Refining a minibinder against a pyridoxamine 5'-phosphate oxidase family protein

We start with a three-helix minibinder of 64 residues that lays its first helix across the strands and loops of its target, a pyridoxamine 5'-phosphate oxidase family protein from Micrococcales. All the structures and binding effects here come from computation, and none has been measured.

The target sequence: MSGVPGTELADAMDGYAFAYLMTVTDAGEAHAVAVQPRLSAGVLQIDAVGSRSRGNIGAHPQVSLVWPPADFDGYSLIVNGTAQPDDQPGIIVTPTRAVLHRPHEHEGESATGCGSDCVPLSLE

The starting binder: NAYAQLRALVEALFELSPKGRDTVREHARHLLEIFVSLSDESPEEAEKRMEEILEKNFGIRFED

Computed backbone of the complex, before any changes:
Amino acid sequence: MSGVPGTELADAMDGYAFAYLMTVTDAGEAHAVAVQPRLSAGVLQIDAVGSRSRGNIGAHPQVSLVWPPADFDGYSLIVNGTAQPDDQPGIIVTPTRAVLHRPHEHEGESATGCGSDCVPLSLE
Amino acid sequence: NAYAQLRALVEALFELSPKGRDTVREHARHLLEIFVSLSDESPEEAEKRMEEILEKNFGIRFED
């Protein structure tokens, strides 16, 4: 690779149309909104989020982004990260982990302890 | 595809909450409203299909 950070993540993102941003409310509940993240210089930029998501991030910066597959049998792209406000109404998410993920079709044991079909992606 | 989006949301909930399936049950009621809004079926049919997907693919039941 040429040393460009996040090349694997950028390539994976090309296969998806949009993501959900998952945040935690003050009540400890999950909140999800549809977003169009862009990867730039190793961080994900989201141009706009509503006040509820922005408030959740202020209190609970640990978030997840999930790009759903087009077909039910496909892999989801999941990025865990730390969110912070950017130029309003935008936010940035600094990725900490990225995976392609699909649940097992049966409730079988996983030798890796994953319990699902997951393929980690490099963030470098 | 509403079913693929539901699956993806549940997968993301596992990543956001590390306590596993019990935590997914606790939050899955909030995800139900999202799935119902994405489905063009009646709310009762959408709920039943959501329960089938969660049980079949994640081993999650809404019994208790």

Along that helix, the binder's Leu9, Ala12, Leu13 and Leu16 gather around target Met22, while its Arg7 and Glu11 hydrogen bond to target Ser76 and His101. Binder Tyr3 and the third helix lean on target Phe72. This design is our first running best, and each trial makes replacements in whichever binder holds that place.

Trial 1 combines Asn1Gln, Ala8Leu and Glu15Gly, and predicted binding is greatly reduced, with no reliable placement on the target. Ala8 sits against target Pro68, where leucine may not fit. Glycine gives up the side chain that reaches target Ile78 and Asn80, and may loosen the helix. We cannot separate these effects.

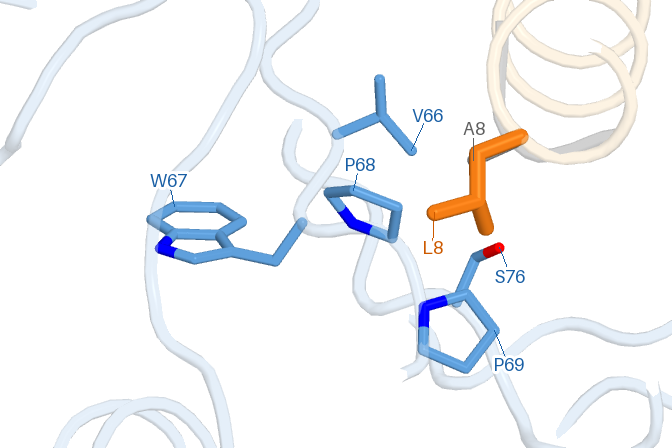
Ala8Leu, with the old side chain in gray, the new one in orange, and target residues including Val66, Pro68 and Pro69 in blue. Throughout, dashed lines are the polar contacts of just the one model drawn; some don't hold up in repeat predictions, and the text doesn't count them.

With Arg7Trp, Glu11Tyr and Lys56His, trial 2 leaves predicted binding essentially unchanged. The hydrogen bonds of Arg7 and Glu11 disappear and the binder shifts, bringing tryptophan against target His101 and Pro103, and tyrosine against target Ile78, His101, Cys114 and Cys118. Aromatic packing may offset the lost polar bonds; His56 makes no lasting contact. We keep the starting design.

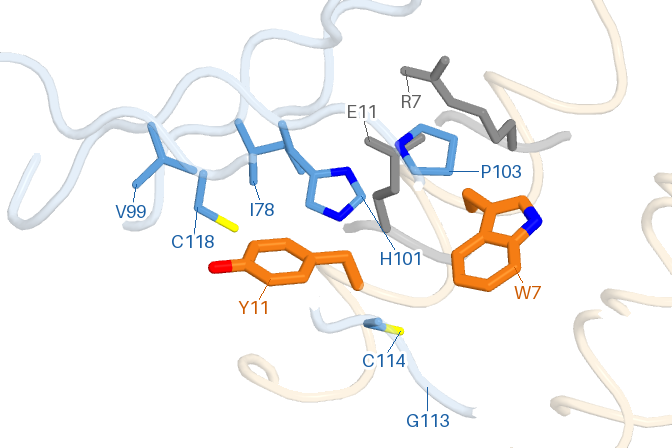
Arg7Trp and Glu11Tyr beside target Ile78, His101, Pro103, Cys114 and Cys118.

Trial 3, Leu16Glu, is expected to be a weaker binder. Leucine rests on target Met22, Val24 and Val63, and a charge is probably costly to bury in that hydrophobic patch. The model cannot dock the variant with confidence.

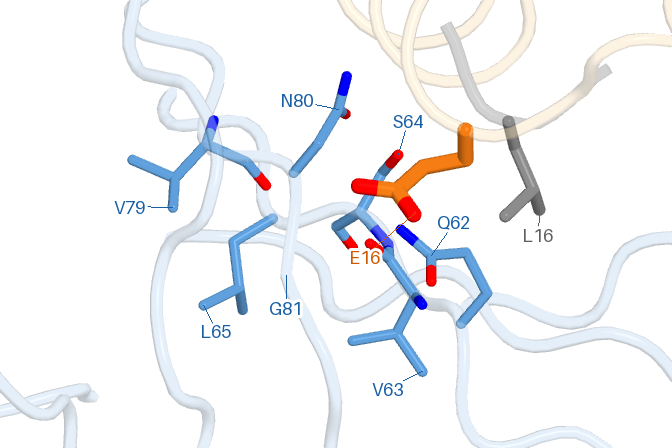
Leu16Glu near target Gln62, Val63, Ser64 and Asn80.

Arg7Tyr, in trial 4, scores far below the running best. Arginine donates hydrogen bonds to target Ser76 and the backbone of Phe72, Gly74 and His101. Tyrosine cannot reproduce that network, and no convincing complex emerges, perhaps because it lacks the compensating packing of trial 2.

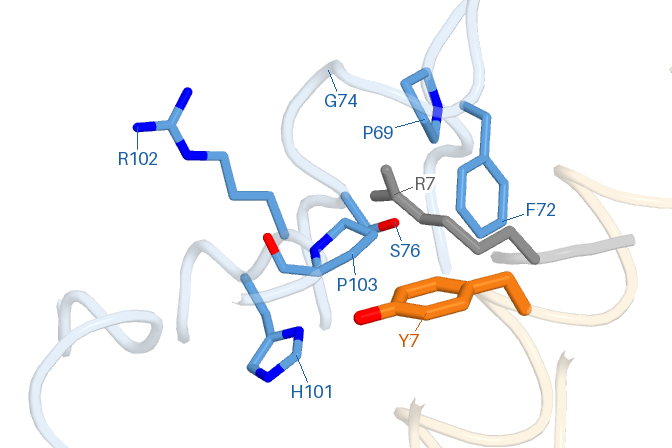
Arg7Tyr among target Phe72, Gly74, Ser76 and His101.

Trial 5 brings Ala12Gly, Gly59Leu and Glu63His, and predicted binding is improved. Glycine only grazes target Met22 and Val66, which alanine pressed against, perhaps letting the helix settle closer. Leu59 gains contact with target His106, while His63 finds no steady partner. The credit belongs to the group, and all three enter the running best.

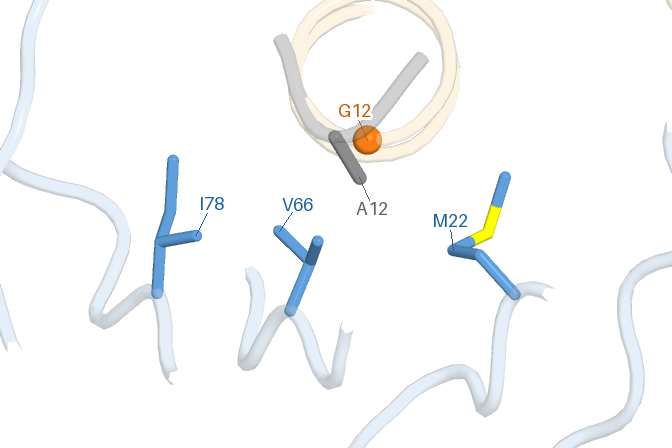
Ala12Gly opposite target Met22, Val66 and Ile78.

Ala4Ile, Arg7Ile, Ala8His and Glu15Tyr make the design in trial 6 much less likely to bind, by the model. The arginine's hydrogen bonds go, as does the salt bridge from Glu15 to target Arg97, and bulkier groups replace the alanines facing target Pro68 and Pro69. Any of these could explain why its placement becomes uncertain.

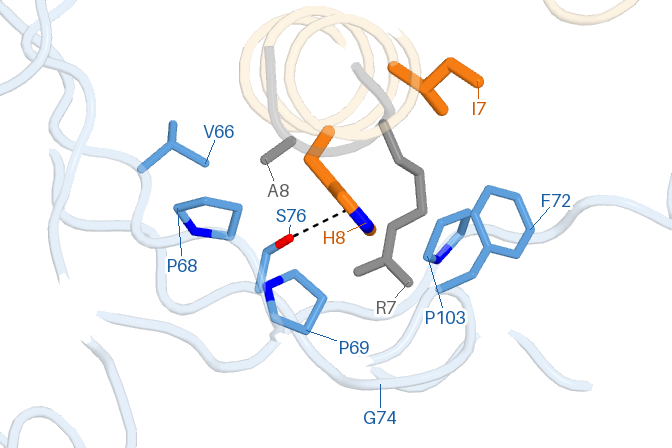
Arg7Ile and Ala8His with target Pro68, Pro69, Phe72 and Ser76.

In trial 7, Gln5Asn, Ala8Val, Leu9Phe and Leu59Lys sharply reduce predicted binding, leaving no dependable structure. The shorter asparagine may miss Gln5's hydrogen bond to target Tyr20. Valine may crowd target Pro68, and phenylalanine may not fit leucine's place on target Tyr20 and Met22.

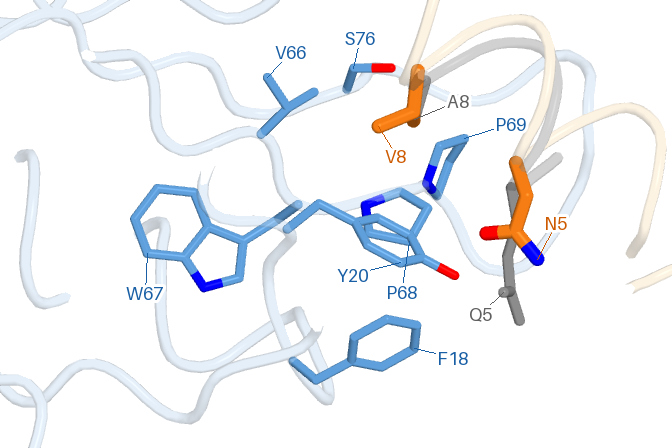
Ala8Val and Gln5Asn near target Phe18, Tyr20 and Pro68.

Trial 8 makes the single replacement Ala4Leu and scores below the running best. Alanine touches only target Pro69, whereas leucine also reaches Ala70, Asp71 and Phe72. But binder Arg7 loses its contact with target Phe72 and its bond to the His101 backbone, and binder Leu13 leaves target Met22. Those losses seem to outweigh the local gain.

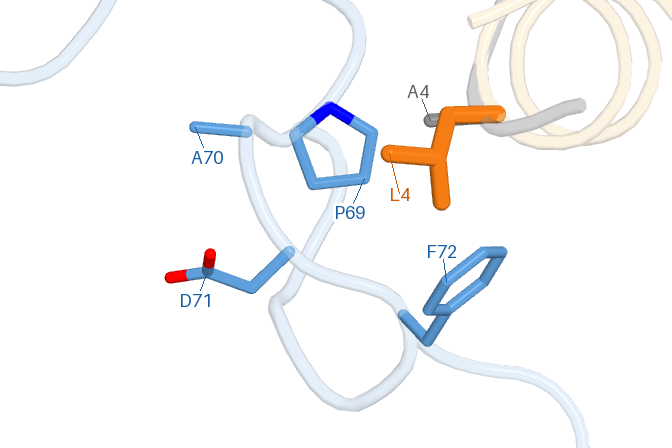
Ala4Leu alongside target Pro69, Ala70, Asp71 and Phe72.

Trial 9, with Tyr3Leu, Leu16Arg and Phe58Ala, is expected to be a much weaker binder, and has no well-defined docking. As with glutamate earlier, a charge at position 16 probably suits the hydrophobic patch poorly. The binder also loses the rings that rest on target Phe72 and Pro103.

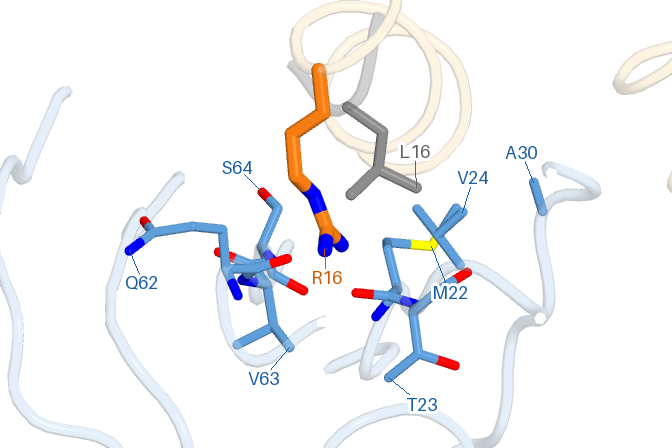
Leu16Arg with target Met22, Val24, Ala30 and Val63.

Phe14Tyr, in trial 10, scores above the running best and is carried forward. Neither ring holds a steady target contact, so direct interactions do not explain the gain. The binder shifts: its Leu16, Lys19 and Leu59 pick up target Ser64, Gly28 and Glu29 respectively, while other contacts lapse, including Gln5's hydrogen bond to target Tyr20.

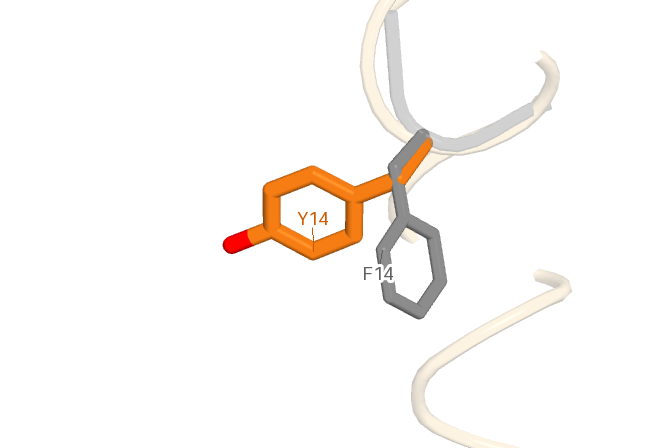
Phe14Tyr, with no target residue near enough to draw.

Trial 11 introduces Met50Val, Arg61Tyr, Phe62Trp and Asp64Leu; predicted binding is reduced by a wide margin. In the running best, the binder's tail pairs like a strand with the backbone of target Ala30 and Ala32, and Asp64 hydrogen bonds to target Gly50 and Ser53. Leucine has no polar side chain to offer there, and the larger rings may disturb the pairing. The model settles on no bound arrangement.

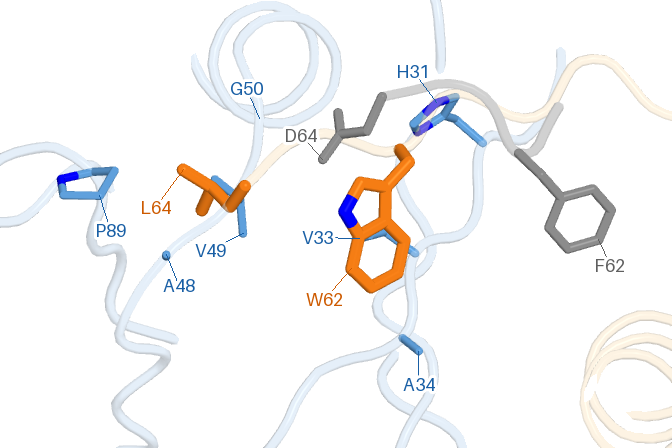
Asp64Leu and Phe62Trp near target His31, Val33 and Gly50.

Arg7Ile, Leu9Tyr and Asp64His put trial 12 far below the running best. There is no trustworthy complex to inspect, but removing both the arginine and the aspartate plausibly disrupts separate polar anchors. Tyrosine also adds bulk against target Tyr20 and Met22.

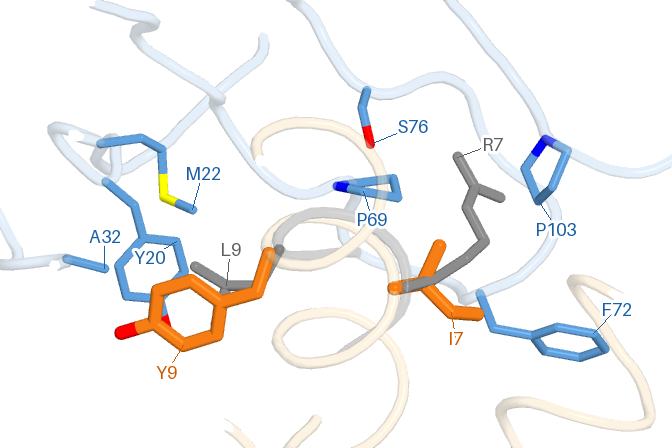
Arg7Ile and Leu9Tyr with target Tyr20, Met22, Phe72 and Ser76.

Trial 13, Phe35Lys, is more likely to bind, by the model, and becomes the running best. The phenylalanine, on the second helix, has no lasting target partner, whereas lysine lies against target Phe72. Its flexible hydrocarbon stem may cover that ring while leaving the charge in water.

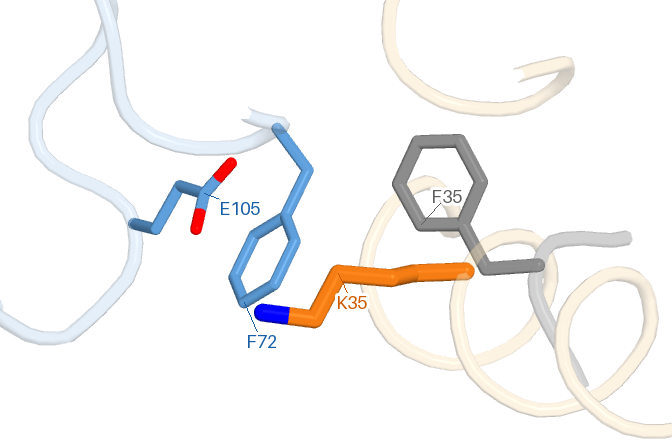
Phe35Lys beside target Phe72 and Glu105.

In trial 14, Gly12Leu greatly reduces predicted binding. Even glycine brushes target Met22, Ser64 and Val66, so leucine probably props the helix off the surface. That would account for the lack of a credible fit.

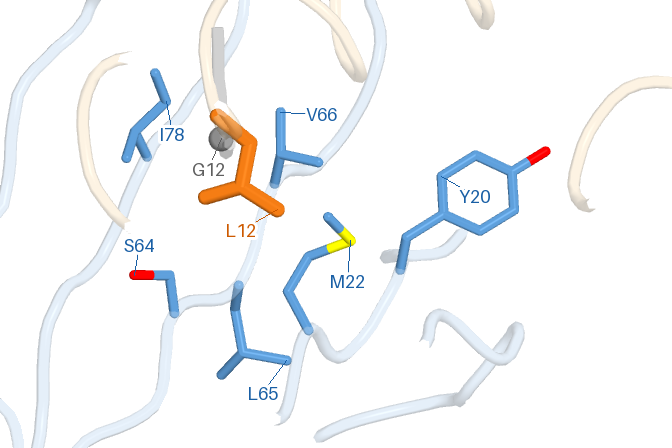
Gly12Leu facing target Met22, Ser64, Val66 and Ile78.

With Arg7Glu, Arg25Tyr and Asp64Thr, trial 15 is expected to be a far weaker binder, and cannot be placed reliably. Glutamate cannot donate arginine's hydrogen bonds to the target's backbone carbonyls, and threonine may substitute poorly for aspartate at target Gly50 and Ser53. Arg25 has no steady contact to lose.

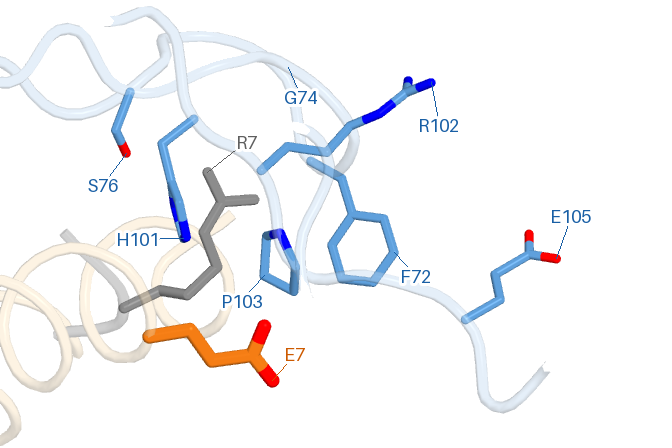
Arg7Glu among target Phe72, Gly74, Ser76 and His101.

Trial 16 joins Ala4Leu, Glu15Gln, Ser39Leu and Arg61Ser, and predicted binding is improved, so all four are kept. Leu4 spreads over the target loop from Pro69 to Phe72, and Leu39 newly reaches that same phenylalanine. Gln15 stays on target Ile78 but gives up the salt bridge to Arg97. Ser61 preserves the tail's backbone pairing and adds a hydrogen bond to the backbone of target Ala30. Recall that Ala4Leu alone scored lower: either its companions outweigh it, or the intervening replacements help accommodate it.

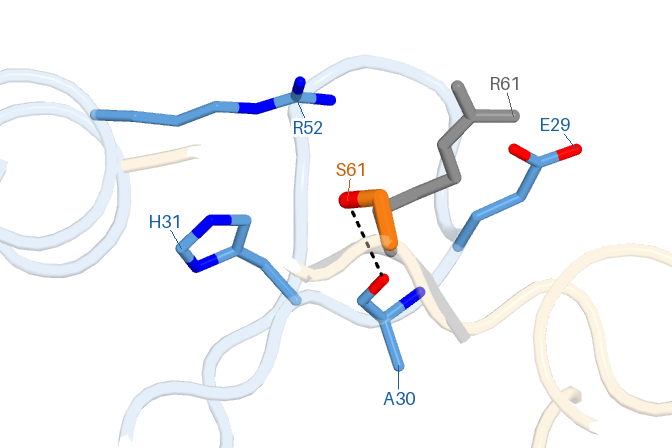
Arg61Ser next to target Glu29, Ala30, His31 and Arg52.

Trial 17, Gly12Ala, scores far below the running best. Glycine lies close to target Met22, Ser64, Val66 and Ile78, and with just a methyl added, the docking becomes doubtful. Yet the starting design accommodated alanine here, so the binder has presumably come to sit in a way that leaves less room.

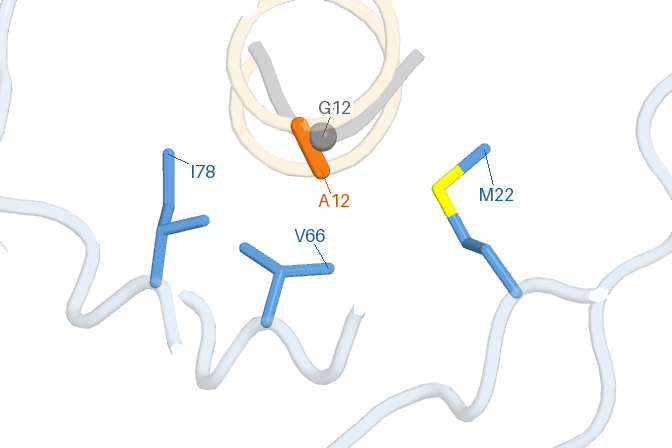
Gly12Ala across from target Met22, Val66 and Ile78.

Glu11Asp, Leu16Ile and Ile60Asp make trial 18 much less likely to bind, by the model, which finds no clear complex. The shorter Asp11 may not reach target Ser76 and His101, isoleucine's branching may suit leucine's patch poorly, and Asp60 brings a charge near target Met22, Ala30 and Ala32. We cannot tell which matters most.

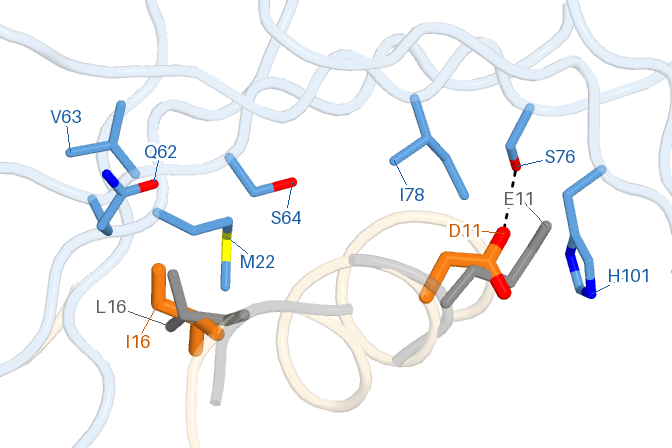
Leu16Ile and Glu11Asp with target Met22, Val63, Ser76 and His101.

The overall best is therefore the design from trial 16, expected to be a much stronger binder than the start. It carries Ala4Leu, Ala12Gly, Phe14Tyr, Glu15Gln, Phe35Lys, Ser39Leu, Gly59Leu, Arg61Ser and Glu63His. Its interface is confidently predicted, and its Tyr14 now rests on target Thr112 and Gly113.

The final binder: NAYLQLRALVEGLYQLSPKGRDTVREHARHLLEIKVSLLDESPEEAEKRMEEILEKNFLISFHD

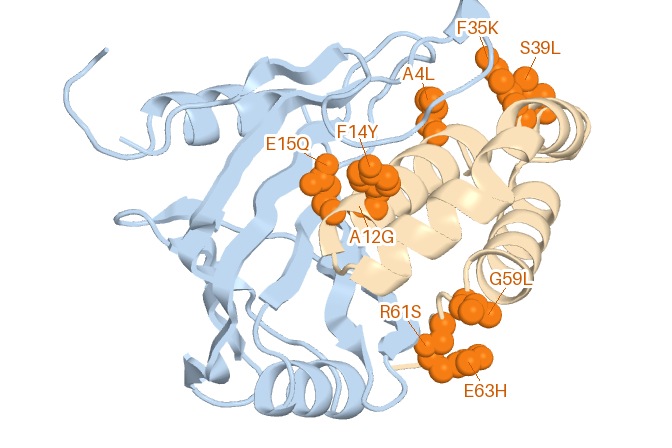
The whole final complex, with the target in pale blue, the binder in pale orange and side chains that differ from the start as orange spheres.

So what does this target want? The predictions favor a close-lying first helix, with glycine at binder position 12, alanine at 8, and leucines at 9 and 16 on the hydrophobic surface around target Met22. They favor keeping Arg7 and Glu11 for hydrogen bonds around target Ser76, although a variant with aromatics at both positions scored about the same. They also favor hydrocarbon around target Phe72, supplied by binder positions 3, 35 and 39 and, depending on context, 4. The tail is best left paired with target Ala30 and Ala32, ending in Asp64 beside target Ser53.

The clearest things to avoid are a side chain at binder position 12 in the refined design, a charge at 16, and swapping Arg7 without compensation. Bulk at 8 or 9 and loss of Asp64 also look unfavorable in the predictions, though we see those only in company with other replacements.